Student: The target is a DUF488 domain-containing protein from Agricanvirus, with this sequence: MNVWTLQIARWKLAKERNIAFLDTTVKSAKEYAFLAPTWKMVMEHKQGSLSDTGYTQLYYELLRARYRENRQPFLKLFHDFADQDIAVACFCTPGHFCHRHLLVDILRAIAVSEHIPFCYKGELTLGEHVT

The starting minibinder has this sequence: NPKEELRAFFDKIADFLRRNADDEDGMKKFKKIIADAKKKYSGENPADARFFLDFVEMLEYYVDKGFSLSDILEIMESGEFDIEDLMEDFDY

Predicted starting complex, target first:
């Protein structure tokens, strides 16, 4: 499994590079909603009542619980994209705290547990080409 | 002031979506608004236009994904998507 992180505003980069675009936001994720945070933790973090550390702990607990409850969506993800890179996407600009980076950590941990090769390729940005 | 202008543009888009959510031609009109905005802001100084283009690219993403006008309005009004998120690394 080869995984990139991506800002949603840059969604065309994934299409241009034949990388599968996975929207993981609460309101628009649809098919990847099982990877999205809860609405409550997103709003508490934006309001300042939930720290980055607290958000991290809640997000890890959430995704671990979802995996224990039903691991099949996670296994299907690894199977469907075995031969195609994926980009996990959310709103925040590159370099800022965002759940897409935490999701990489979780997918890596699941891949290790399932004995699936895993590589994080980095943040997909416009500045990746140089003349 | 670019932040005030971006907020005003955001509010104008939200108002359009609210007024046209049930219009048969609403999506066609919205696609034209997106296209016109891309044309306008692609010709400007990139530092001044970057946030407008990022916002317009997000709108185009939702259209491409097949969201309805009312779905897009819900996303914009929810607070998960916020123009402050686009401006977090605005340095100047």
């Amino acid at each position: 499994m080869n995984v990139w992180t991506l800002q949603i505003a840059r969604w065309k980069l994934a299409k241009e590079r034949n990388i599968a675009f996975l929207d993981t936001t609460v309101k628009s994720a649809k098919e990847y909603a099982f990877l999205a945070p809860t609405w409550k933790m997103v709003m508490e973090h934006k309001q300042g009542s939930l720290s980055d550390t607290g958000y991290t702990q809640l997000y890890y607990e959430l995704l671990r619980a979802r995996y224990r409850e039903n691991r099949q969506p996670f296994l299907k993800l690894f199977h469907d994209f075995a031969d195609q890179d994926i980009a996990v996407a959310c709103f925040c600009t590159p370099g800022h705290f965002c759940h897409r980076h935490l999701l990489v950590d979780i997918l890596r941990a699941i891949a290790v547990s399932e004995h699936i090769p895993f590589c994080y390729k980095g943040e997909l940005t416009l500045g990746e080409h140089v003349t | 002031n670019p932040k005030e202008e971006l907020r005003a543009f955001f509010d104008k888009i939200a108002d359009f979506l609210r007024r046209n959510a049930d219009d048969e031609d609403g999506m066609k009109k919205f696609k034209k608004i997106i296209a016109d905005a891309k044309k306008k802001y692609s010709g400007e100084n990139p530092a001044d236009a970057r946030f407008f283009l990022d916002f317009v690219e997000m709108l185009e993403y939702y259209v491409d994904k097949g969201f309805s006008l009312s779905d897009i309005l819900e996303i914009m009004e929810s607070g998960e998507f916020d123009i402050e998120d686009l401006m977090e690394d605005f340095d100047y």

Where do they meet?

Tutor: The binder's third helix lies against target Ala9, Arg10, Trp11 and Lys12. Its fourth and fifth helices and the loop between them reach target Lys27, Trp39, Lys46, Phe91 and His96. All structures and outcomes here come from computation, not measurement.

Student: Call the best design so far the template. What does mutating its glutamate 57 to leucine do?

Tutor: The mutation is predicted to be neutral, so the template stays. This third-helix position loses its packing and salt bridge with target Lys12 but keeps a backbone hydrogen bond to target Trp11, suggesting that the salt bridge is dispensable.

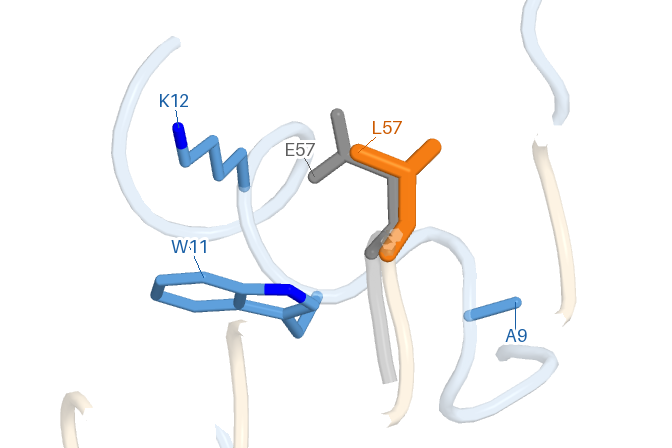
Glutamate 57 (gray) to leucine (orange), with target Ala9, Trp11 and Lys12 in blue. Here and below, any dashes link polar atoms that lie close in one sampled model; the text goes by what most predictions agree on, which may be fewer bonds.

Student: What about glutamate 80 to arginine?

Tutor: That variant is a far poorer predicted binder. Binder Glu80, in the loop, hydrogen-bonds to the backbone of target Val26 and Lys27 and rests against target Trp39 and Phe91. With arginine, the model cannot place the binder reliably. A carboxylate can accept hydrogen bonds from backbone amides, a role the longer, positive arginine probably cannot fill.

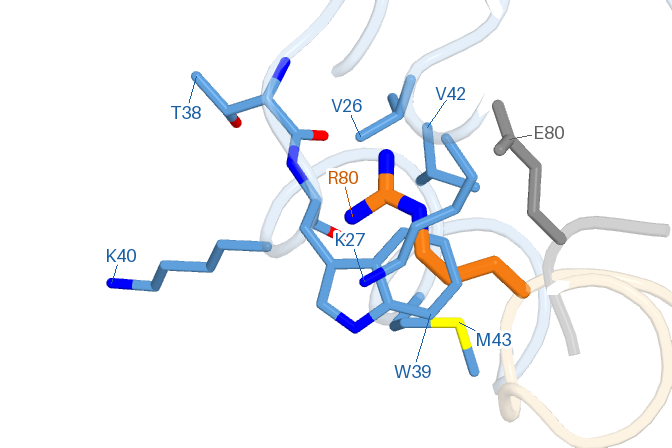
Glutamate 80 to arginine, overlaid on the template's pose near target Val26, Lys27 and Trp39.

Student: And arginine 50 to glutamine, lysine 65 to glutamine and phenylalanine 81 to isoleucine together?

Tutor: The predicted effect is positive, and this becomes the template. Binder position 65 trades a salt bridge with target Glu31 for a backbone hydrogen bond to target Lys30. Ile81 in the binder's loop still lies against target Phe91, while position 50 has no consistent contact. Binder Asp85 also gains a hydrogen bond to target His96. No single mutation can take the credit.

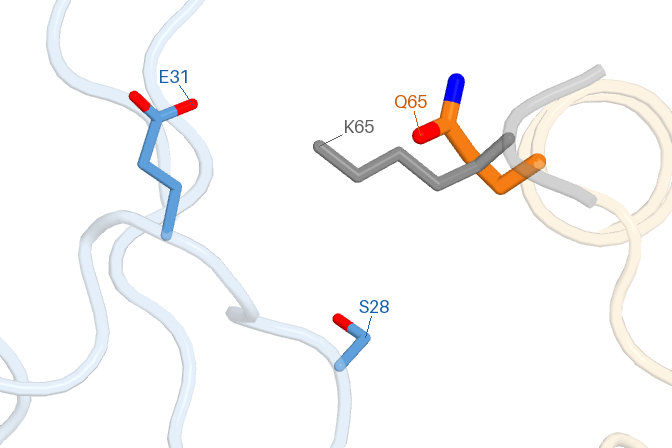
Lysine 65 to glutamine, with target Ser28 and Glu31.

Student: How do glutamate 60 to isoleucine, tyrosine 62 to glutamate and aspartate 85 to glycine fare?

Tutor: They are about level with the template by the score, and are not kept. Binder position 60 loses its salt bridge to target Lys12, position 62 most of its contact with target Ser28 and Phe91, and position 85 its hydrogen bonds to target Thr93 and His96. The contacts do not explain why this costs so little.

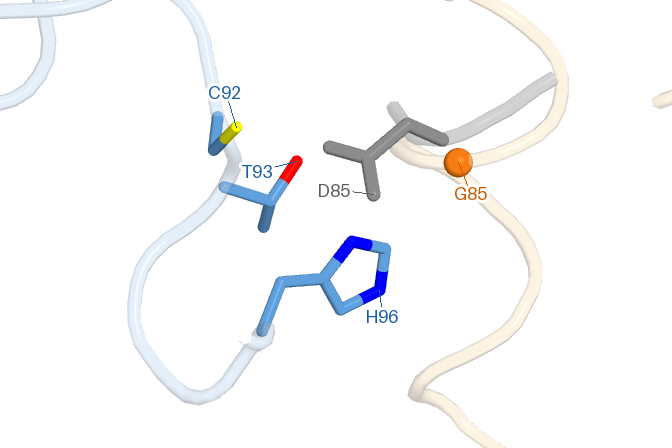
Aspartate 85 to glycine, with target Cys92, Thr93 and His96.

Student: What comes of methionine 58 to threonine?

Tutor: It is predicted to be beneficial and joins the template. This third-helix residue keeps its contact with target Phe91 and exchanges target Ala9 for Ile8. A short, branched side chain may fit this nonpolar patch with less loss of freedom than flexible methionine.

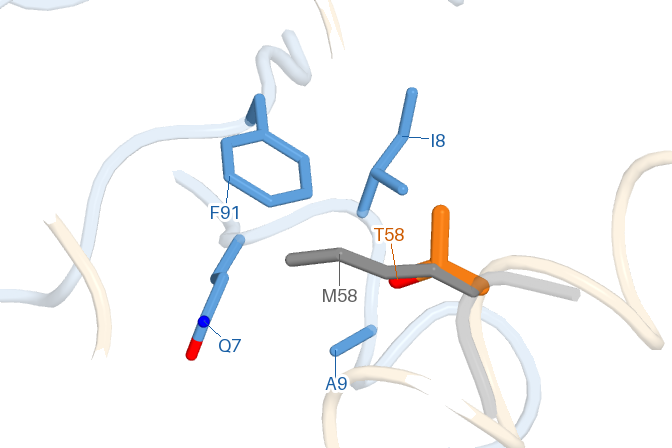
Methionine 58 to threonine, with target Ile8, Ala9 and Phe91.

Student: And glutamate 60 to lysine?

Tutor: The variant is inferior by the score and is dropped. Contact with target Trp11 survives, but the salt bridge to target Lys12 gives way to neighboring positive charges. Repulsion is the likely cost, since the variant containing binder Ile60 also lacks that bridge and is neutral.

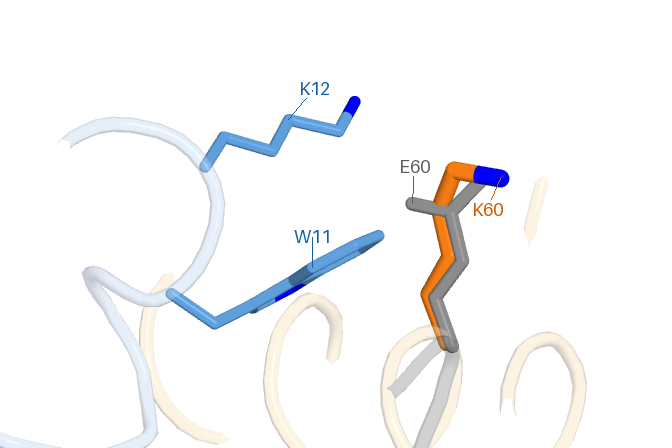
Glutamate 60 to lysine, beside target Trp11 and Lys12.

Student: What does isoleucine 81 to lysine do?

Tutor: It makes the design much less likely to bind, by the model. The side chain leaves target Phe91 for target Lys46, and binder Glu80 loses its hydrogen bonds to the target backbone. A hydrophobic residue at 81 seems to hold the loop in position.

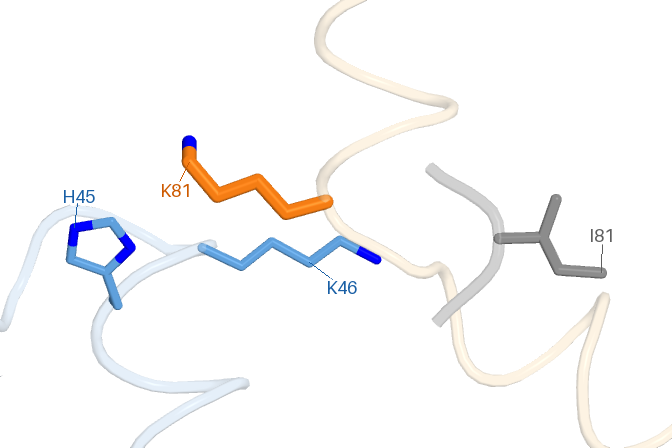
Isoleucine 81 to lysine near target His45 and Lys46, with the template overlaid on the new pose.

Student: How about glutamate 57 to aspartate, glutamate 74 to aspartate and aspartate 85 to glutamine?

Tutor: This is a far better predicted binder, and all three carry forward. Binder Asp57 keeps its contacts with target Ala9 and Trp11 but gives up the salt bridge to Lys12. Binder position 74 has no lasting contact. On the fifth helix, Gln85 retains a hydrogen bond to the backbone of target Thr93 and gains one to its side chain. It releases target His96, which now bonds to binder Glu88. Glutamine's reach may suit this polar patch, though its effect is not isolated.

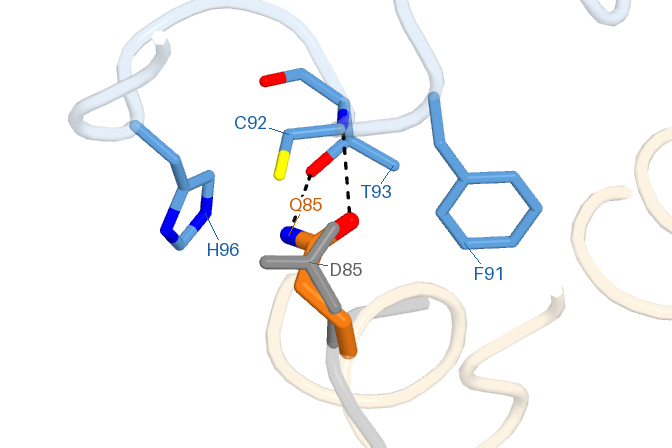
Aspartate 85 to glutamine, with target Cys92, Thr93 and His96.

Student: What of isoleucine 34 to leucine, aspartate 82 to proline and aspartate 89 to glutamine?

Tutor: The predicted effect is strongly negative. Binder position 34 makes no regular contact either way. In the loop, Pro82 still meets target Phe91 but lacks aspartate's salt bridge to target Lys46. Binder position 89 shifts its hydrogen bond from target His96 to Thr93. This variant alone cannot separate the effects.

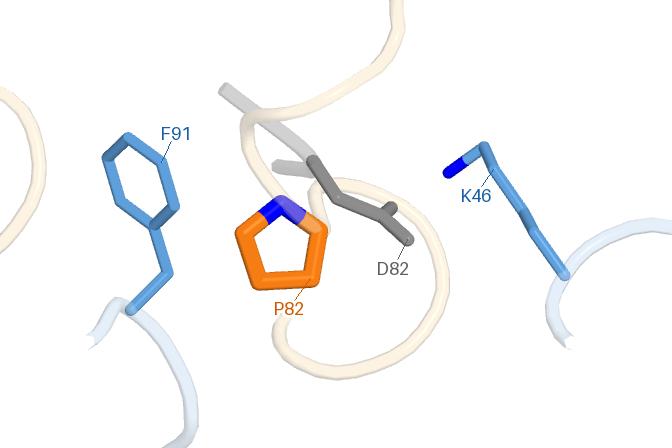
Aspartate 82 to proline, with target Lys46 and Phe91.

Student: And glutamate 24 to proline, glycine 79 to proline and aspartate 82 to proline?

Tutor: Together they are far inferior by the score. Binder position 24, in an earlier loop, has no stable target partner. Where binder Gly79 only grazes the target, Pro79 presses against its Val42, Met43 and Lys46. Binder position 82 again loses its salt bridge, and a new one from binder Glu84 to target Lys46 does not rescue the variant.

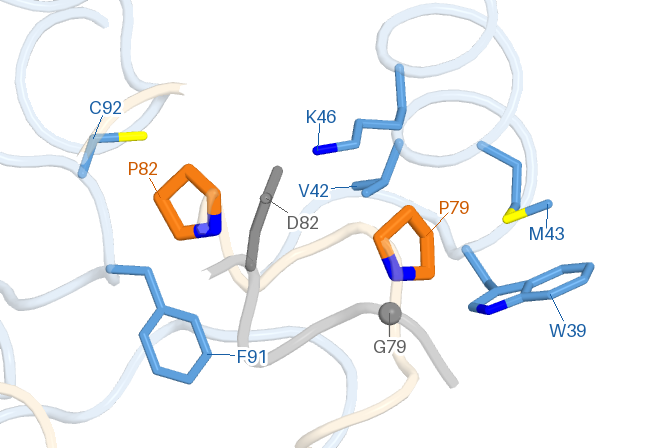
Glycine 79 to proline and aspartate 82 to proline, with target Val42, Met43, Lys46 and Phe91.

Student: Suppose glycine 79 to proline and aspartate 82 to proline come with glycine 43 to proline instead?

Tutor: That is also predicted to be strongly deleterious. Binder Pro79 meets target Trp39, Met43 and Lys46, and the salt bridge from position 82 disappears. Binder Pro43 has no consistent target contact, though it could disturb the second helix.

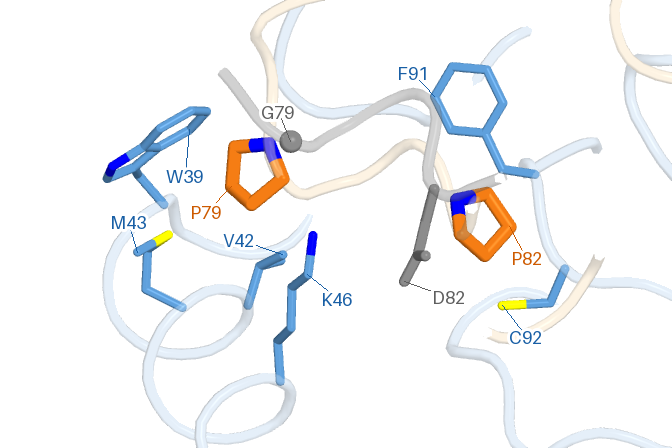
Glycine 79 to proline and aspartate 82 to proline, with target Trp39, Met43, Lys46 and Phe91.

Student: What about phenylalanine 52 to tyrosine, tyrosine 62 to leucine and glycine 79 to proline?

Tutor: The result is a much poorer predicted binder. On the third helix, position 52 stays out of regular contact, and Leu62 only brushes target Ser28, where tyrosine sits snugly. Binder Pro79 again adds contacts, while binder Asp82 loses touch with target Phe91.

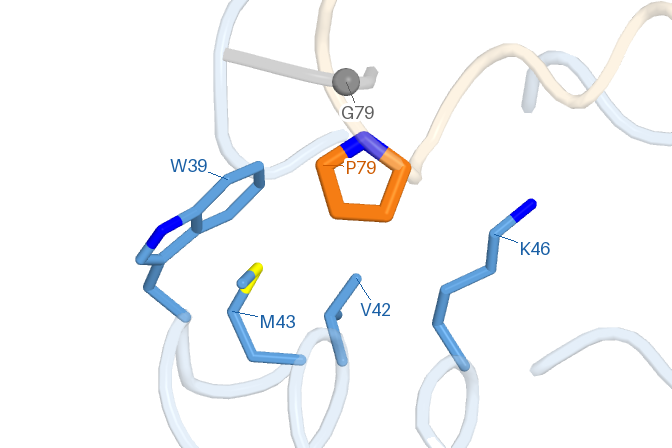
Glycine 79 to proline, with target Trp39, Val42, Met43 and Lys46.

Student: And glycine 79 to proline alone?

Tutor: Even alone, its predicted effect is large and negative. Proline settles against target Trp39, Val42, Met43 and Lys46, but binder Glu80 no longer rests on target Lys27 and Trp39. The loop probably needs glycine's small size or backbone freedom more than it needs extra contacts.

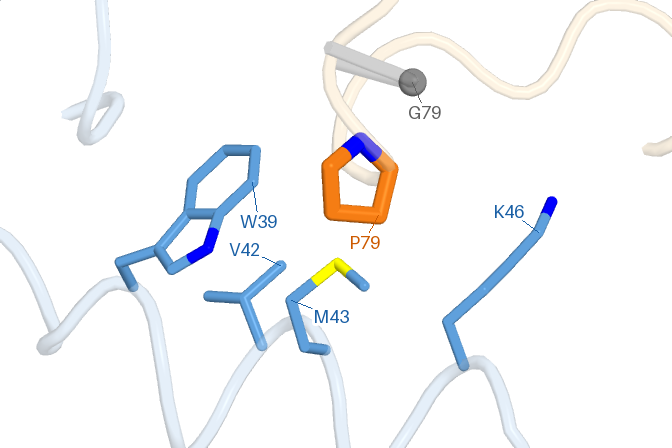
Glycine 79 to proline, beside target Trp39, Val42, Met43 and Lys46.

Student: And aspartate 82 to proline alone?

Tutor: By the model, this too is far less likely to bind. Position 82 keeps target Phe91 but loses the salt bridge to target Lys46, and binder Gln85 loses a hydrogen bond to target Thr93. Lost charge, a stiffer loop or both may be responsible. Proline at either 79 or 82 could thus account for the preceding combinations, none of which is kept.

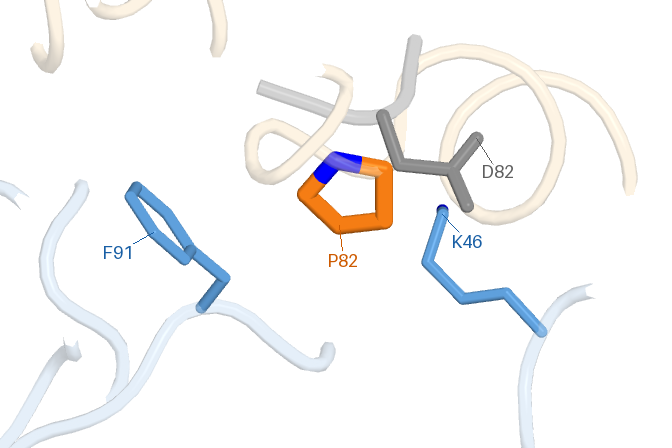
Aspartate 82 to proline, beside target Lys46 and Phe91.

Student: How do alanine 47 to serine, aspartate 57 to glutamate and leucine 86 to isoleucine compare with the template?

Tutor: They are predicted to be deleterious. Binder Glu57 regains its salt bridge with target Lys12, binder Ile86 still meets target Phe91, and position 47 has no firm contact. Binder Gln85 and Glu88 lose hydrogen bonds to target Thr93 and His96, which may matter more than the restored bridge.

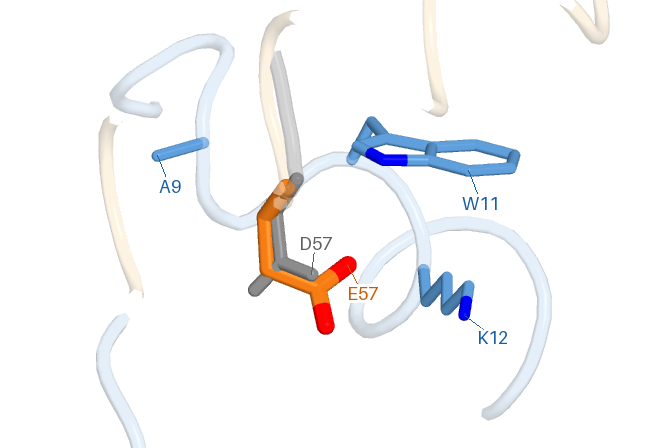
Aspartate 57 to glutamate, with target Ala9, Trp11 and Lys12.

Student: What does glutamine 50 to isoleucine do?

Tutor: It is far inferior by the score. Either residue, on the third helix, only skims target Arg10, so local contacts do not explain the drop. The same hydrogen bonds to target Thr93 and His96 disappear, hinting at an indirect effect.

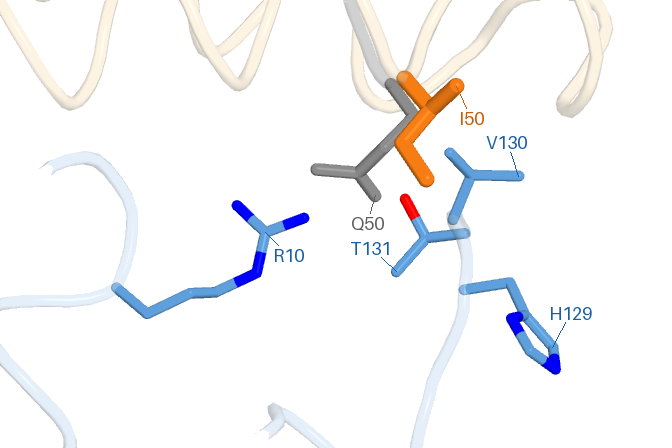
Glutamine 50 to isoleucine, with target Arg10, His129, Val130 and Thr131.

Student: And glutamate 60 to methionine, tyrosine 62 to glutamine and isoleucine 81 to valine?

Tutor: The predicted effect is strongly negative. Binder Met60 loses the salt bridge to target Lys12 and most contact with target Trp11. Binder Gln62 leaves target Ser28, while the smaller Val81 still reaches target Phe91. Similar losses at 60 and 62 occur in an earlier neutral variant, so the cause remains uncertain.

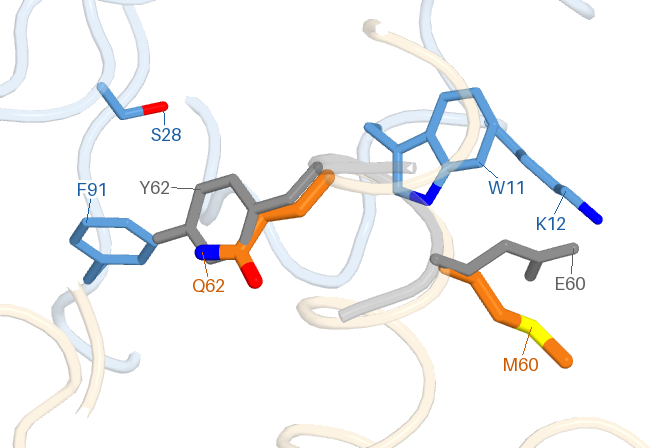
Glutamate 60 to methionine and tyrosine 62 to glutamine, with target Trp11, Lys12, Ser28 and Phe91.

Student: Which design is best overall?

Tutor: The template carrying Gln50, Asp57, Thr58, Gln65, Asp74, Ile81 and Gln85. It is a far better predicted binder than the start, with a confidently modelled interface. Its sequence is: NPKEELRAFFDKIADFLRRNADDEDGMKKFKKIIADAKKKYSGENPADAQFFLDFVDTLEYYVDQGFSLSDILDIMESGEIDIEQLMEDFDY

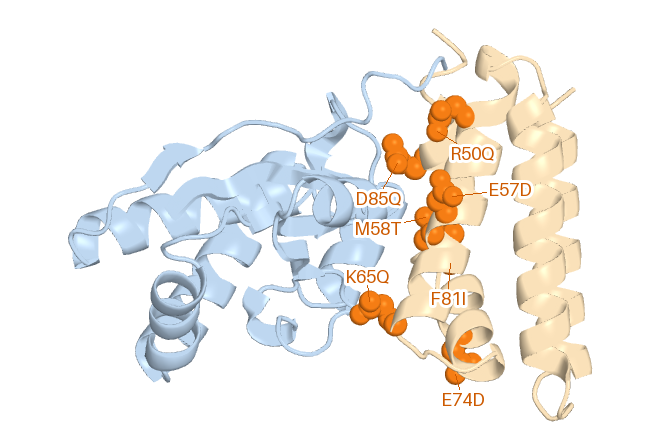
The final complex, with the target pale blue, the binder pale orange and side chains that differ from the start as orange spheres.

Student: So what does this target want from a binder?

Tutor: The predictions most clearly favor a binder loop with flexible Gly79, Glu80 accepting hydrogen bonds from the target backbone, hydrophobic Ile81 against target Phe91, and acidic Asp82 beside target Lys46.

On the third helix they favor polar Gln50, compact Thr58, and glutamate over lysine at 60. Binder Asp54 pairs with target Arg10, and binder Tyr61 nestles among target Ile8, Trp11 and Phe21, though neither is tested by mutation. Binder Asp57, Gln65 and Gln85 supply hydrogen bonds, with support only from combined mutations.

The predictions disfavor positive charge at binder positions 60, 80 and 81, proline at 79 or 82, and isoleucine at 50.